The starting design was a 125-residue nanobody modelled against the paired amphipathic helix protein SIN3 from Ceratobasidium sp. AG-Ba, possibly a single domain of it. Every structure here, and every gain, loss or tie in binding, came from computation rather than measurement.

Target sequence: MVAYTSDPAQMSILGVNDALNYLELIRSTYSDQPQKYNEFLAVMRDFKQHSASAVQSAARVADLFSDKPELVEGFNAFLPPGYRIQIGQEGNMVVITPNSV

Starting nanobody: QVQLVESGGGSVQAGGSLRLSCAASGTTSSILTMGWFRQAPGKEREGVAALITYIGSTYYADSVKGRFTVSLDNAKNTVYLQMNSLKPEDTALYYCAARSRSGRGFLRPDDYDYWGQGTQVTVSA

Residues are numbered sequentially along each chain, without an antibody numbering scheme. The nanobody's three binding loops converged on the target's helical E70. In CDR1, L32 lay against it and T33 hydrogen-bonded to it. In CDR2, I52 covered target E70 and E73, Y54 reached Y22, L25 and G74, and S57 and Y59 hydrogen-bonded to E73. In CDR3, R99 formed a salt bridge with E70, S102 met K68 and E70, F106 rested on P69, E70 and I87, and L107 touched Q89. Each mutant carried one swap in the nanobody and was compared with the working design, the best up to that point.

The first mutant, R101->K, replaced a CDR3 arginine that had no lasting contact with the target. Predicted binding was essentially unchanged, and the swap was not kept. The lysine made no lasting contact either, so one positive side chain had simply stood in for another.

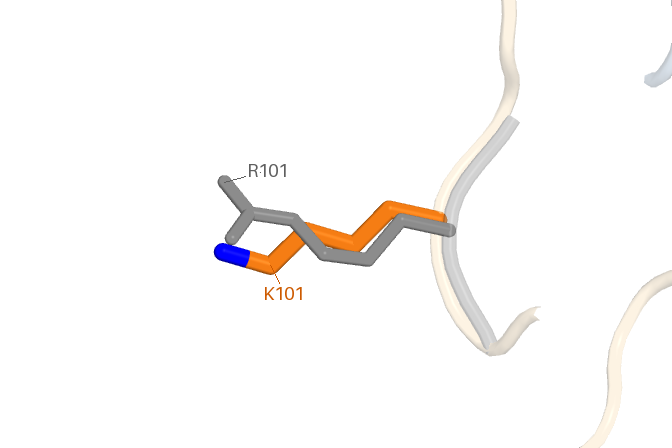
Close-up of R101->K, with the old side chain gray and the new one orange; target residues, blue in these close-ups, are too distant to be drawn here. Each close-up shows one of several predicted models, with close polar atoms joined by dashes; the text follows the consensus of the predictions, so the two can differ.

In CDR2, S57->T added a methyl group to a serine that lay against target E73 and hydrogen-bonded to it. The calculation rated the two about equally, so serine stayed. Threonine only grazed E73, and binder Y59 lost touch with target I87. Losing these contacts at no evident cost suggested that they contributed little.

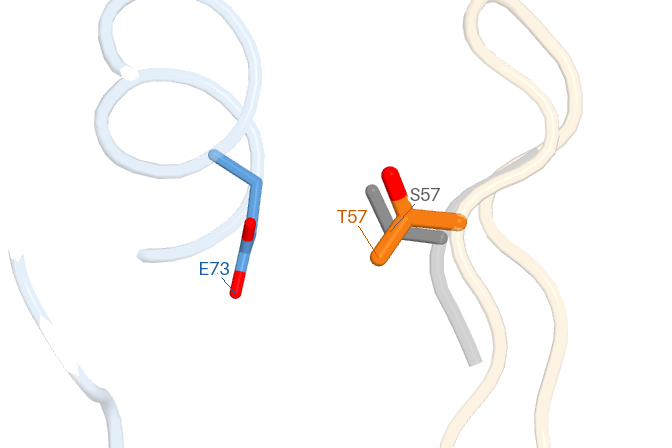
Close-up of S57->T with target E73.

T33->L put a hydrophobic side chain in place of the CDR1 threonine that hydrogen-bonded to target E70. Predicted binding was stronger, and this mutant became the working design. Leucine itself hardly reached E70, but the interface shifted around it. Binder L32 gained contact with target L71, the R101 backbone bonded to K68, and S102 bonded to D67. Meanwhile binder S57 let go of E73, and Y59 of I87. The benefit probably came from this resettling, which drew CDR3 onto the target's D67–K68 loop.

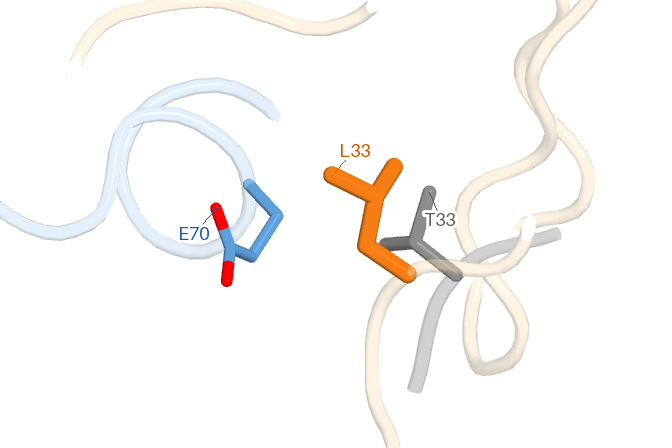
Close-up of T33->L with target E70.

Y54->F removed the hydroxyl from a CDR2 tyrosine that lay among target Y4, Y22, L25, E70 and G74 and hydrogen-bonded to the backbone of E70, L71 and G74. The calculation strongly disfavored it, and it was dropped. The mutant could not be placed reliably on the target. Since phenylalanine keeps the ring, the likely loss was the hydroxyl's hold on the helix backbone.

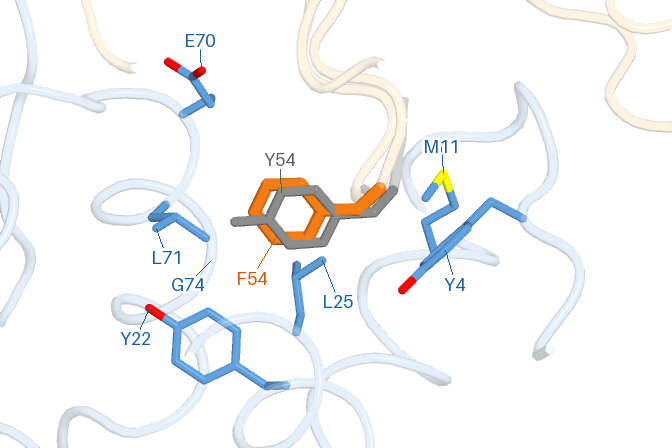
Close-up of Y54->F, laid onto the earlier design's pose, with target Y4, M11, Y22, L25, E70, L71 and G74.

G103->A gave a side chain to a CDR3 glycine whose backbone hydrogen-bonded to that of target D67. Predicted binding was far weaker, so glycine remained. No trustworthy pose emerged for the mutant. Glycine permits close approaches and backbone angles that other residues resist, and even a methyl group may have disturbed that pairing.

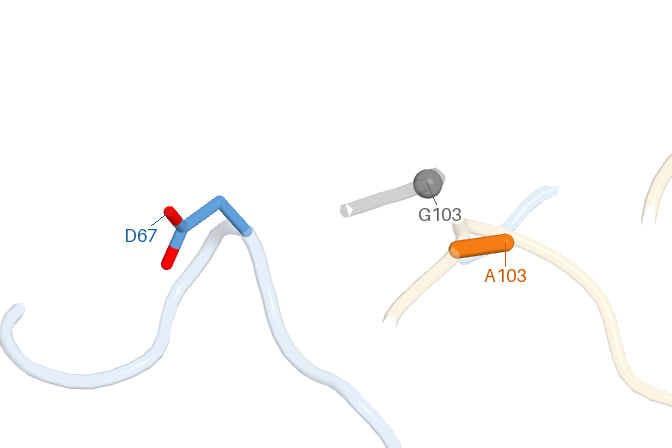
Close-up of G103->A with target D67.

R101->K was then tried with L33 in place, where the arginine's backbone now hydrogen-bonded to target K68. This time the calculation favored it, and K101 joined L33 in the working design. Lysine kept the same backbone bond and added nothing, so the contacts did not explain the gain. The earlier tie suggests that a swap's value can depend on how its loop is already sitting.

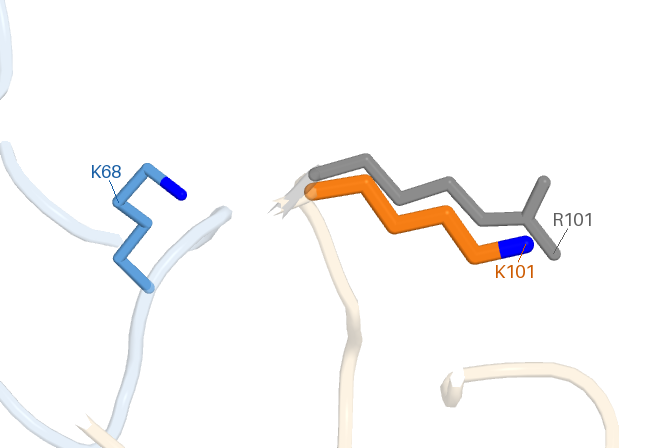
Close-up of R101->K with target K68.

Y54->F was also revisited. In the updated design, the tyrosine touched target Y22, L25, E70 and G74 and bonded to the backbone of E70 and G74. Again predicted binding was much weaker, and the tyrosine stayed. The mutant's placement was once more unreliable, and seeing this in two backgrounds strengthened the inference that the hydroxyl anchored CDR2.

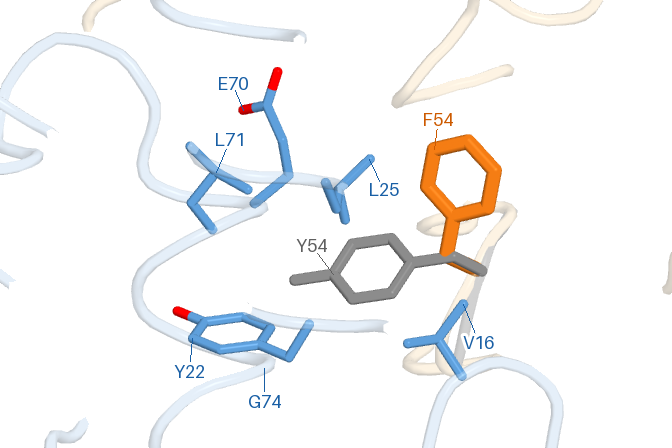
Close-up of Y54->F, laid onto the earlier design's pose, with target V16, Y22, L25, E70, L71 and G74.

F106->Y added a hydroxyl to the CDR3 ring that rested on target P69, E70 and I87. This swap was heavily disfavored by the calculation and was discarded. With no dependable pose, there were no new contacts to inspect. The ring's tip may have faced a snug, largely nonpolar spot, where a hydroxyl would need extra room and shed water without finding a partner.

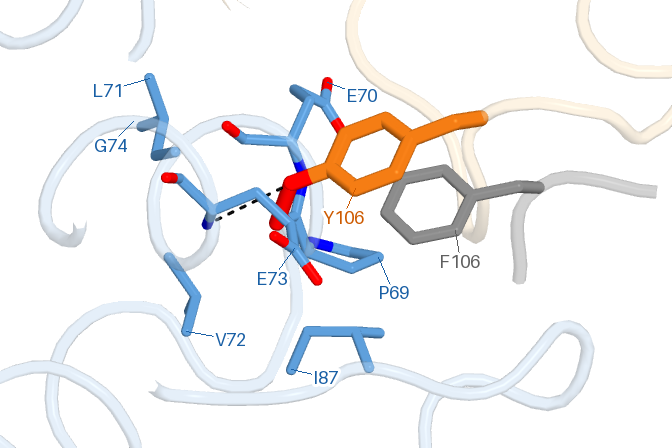
Close-up of F106->Y with target P69, E70, L71, V72, E73, G74 and I87.

K101->H exchanged the CDR3 lysine, held to target K68 through its backbone, for a shorter, mostly uncharged ring. Predicted binding came out weaker, and lysine was retained. Histidine preserved the backbone bond, as arginine and lysine had, so that bond could not distinguish them. Charge may have mattered near this acidic surface, but it would not explain lysine's advantage over arginine.

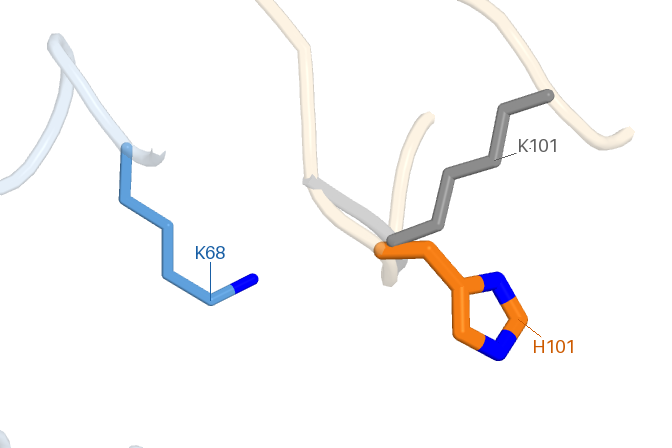
Close-up of K101->H with target K68.

I52->L moved the branch point of a CDR2 side chain lying across target E70 and E73. The calculation disfavored the mutant, leaving the working design as it was. Leucine touched the same glutamates, and binder R108 gained a salt bridge to target E90, but binder L32 lost its contact with L71. Isoleucine's shape perhaps seated the neighboring loops better, and a new salt bridge evidently did not guarantee a net gain.

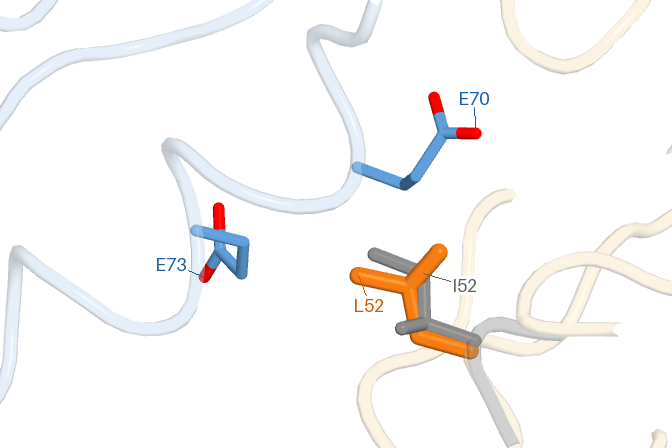
Close-up of I52->L with target E70 and E73.

G103->Y placed a large aromatic side chain on the CDR3 glycine that paired, backbone to backbone, with target D67. The result was far weaker predicted binding, and the swap was set aside. As with alanine, the model found no convincing placement. That a small and a large side chain both fared so poorly pointed to a need for glycine's flexibility or its lack of bulk.

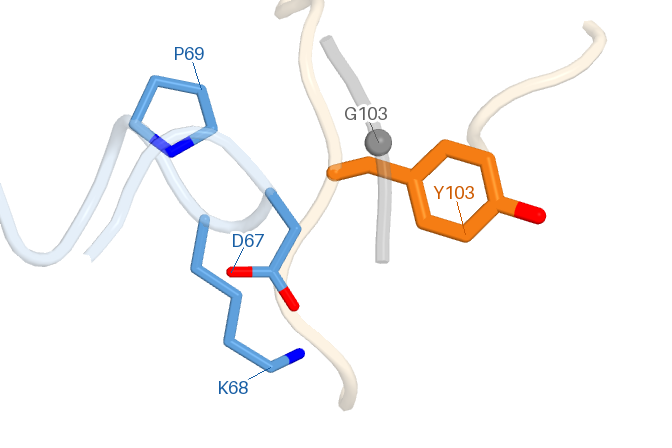
Close-up of G103->Y, laid onto the earlier design's pose, with target D67, K68 and P69.

R104->Q neutralized a CDR3 arginine that only brushed target P69, E90 and G91. It was sharply disfavored by the calculation, and arginine stayed. The mutant's pose was too uncertain to interpret, and such light contacts did not account for so large an effect. The arginine may have supported the loop's shape or supplied longer-range attraction to acidic residues such as E90.

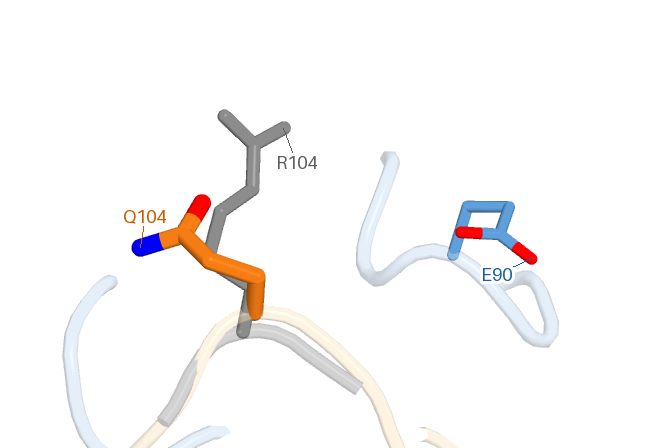
Close-up of R104->Q with target E90.

S102->E introduced an acid where a CDR3 serine lay against target D67 and hydrogen-bonded to it. Predicted binding became weaker, so the swap was not carried forward. Glutamate still touched D67, but the hydrogen bond was gone and the negative charges now sat close together. Their repulsion probably outweighed a new backbone bond between binder F106 and target Q89.

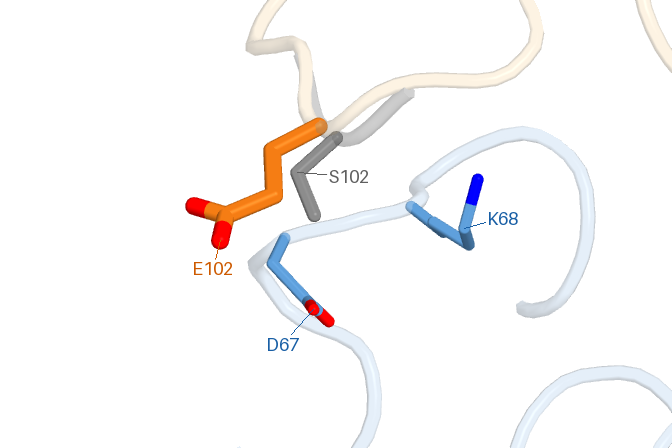
Close-up of S102->E with target D67 and K68.

D111->S removed a negative charge from a CDR3 position that had no steady contact with the target. Here predicted binding was stronger, and S111 entered the working design alongside L33 and K101. Serine made no steady contact either, yet binder Y54 bonded to the backbone of target L71, Y59 reached Q89, and F106 paired its backbone with that of Q89. The effect was presumably indirect, through a change in loop shape or less repulsion from the acidic target surface.

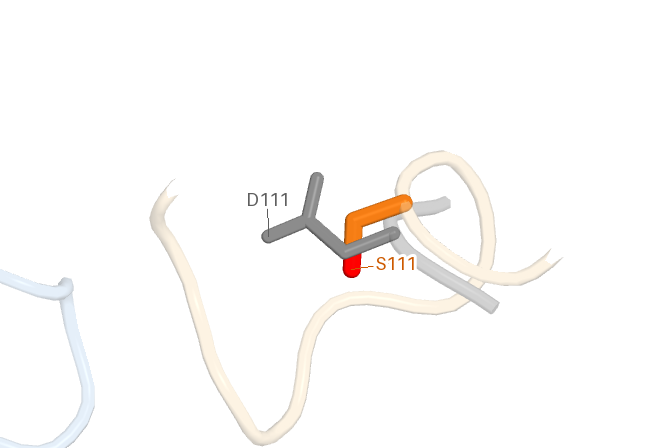
Close-up of D111->S, with no target residue near enough to be drawn.

I52->L was repeated in this background, with the CDR2 isoleucine still lying on target E70 and E73. Once more the calculation disfavored it, and isoleucine was kept. Leucine met the same residues and nothing changed elsewhere, so the earlier loss of the L71 contact could not be the general explanation. A subtle preference for isoleucine's shape would fit both results.

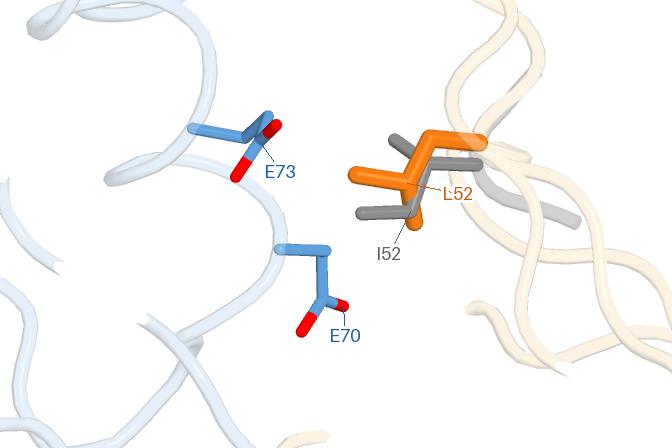
Close-up of I52->L with target E70 and E73.

R99->Q took the charge from the CDR3 arginine that formed a salt bridge with target E70. Weaker predicted binding followed, and the working design stood. Glutamine only skimmed D67 and E70. Binder I55 gained contact with target G74, and Y59 and F106 with E73, but Y54 lost its bond to L71, Y59 left Q89, and the S100 backbone released K68. The salt bridge had probably supplied attraction and also helped hold the loops in position.

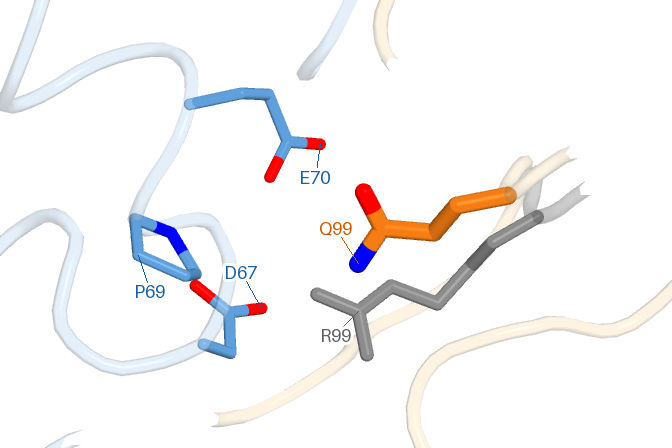
Close-up of R99->Q with target D67, P69 and E70.

The best design overall carried T33->L, R101->K and D111->S. Its predicted binding was far stronger than that of the starting nanobody, although the modelled interface was only moderately confident.

Final nanobody: QVQLVESGGGSVQAGGSLRLSCAASGTTSSILLMGWFRQAPGKEREGVAALITYIGSTYYADSVKGRFTVSLDNAKNTVYLQMNSLKPEDTALYYCAARSKSGRGFLRPDSYDYWGQGTQVTVSA

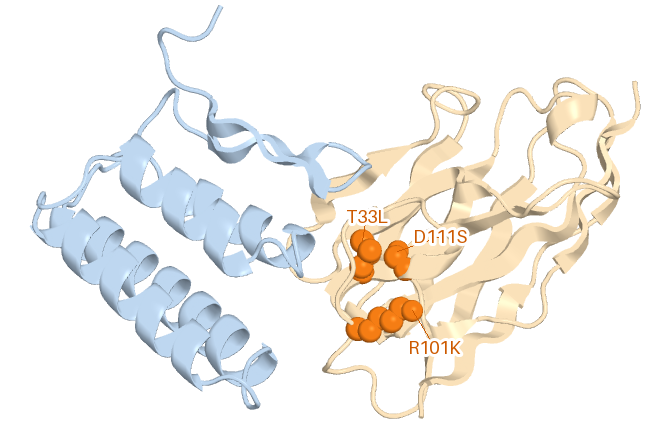
The whole final complex, with the target pale blue, the binder pale orange and the side chains that differ from the start as orange spheres.

On this target, the predictions favor a binder that surrounds E70 and grips the backbone on either side of it. Binder position 54 calls for tyrosine, with its ring against target Y22 and L25 and its hydroxyl available to the helix backbone. Position 99 favors arginine opposite E70, position 52 isoleucine over E70 and E73, and position 106 phenylalanine against P69 and I87. Along the target's D67–K68 loop, the preferred binder residues are lysine at 101, serine at 102 and glycine at 103, followed by arginine at 104. Leucine at 33 and serine at 111 are favored too, apparently through indirect effects.

The predictions argue against placing an acid beside target D67, neutralizing binder R99 or R104, or adding a side chain at 103. They also caution against swaps that merely look conservative: removing the hydroxyl at 54, adding one at 106, or substituting leucine at 52.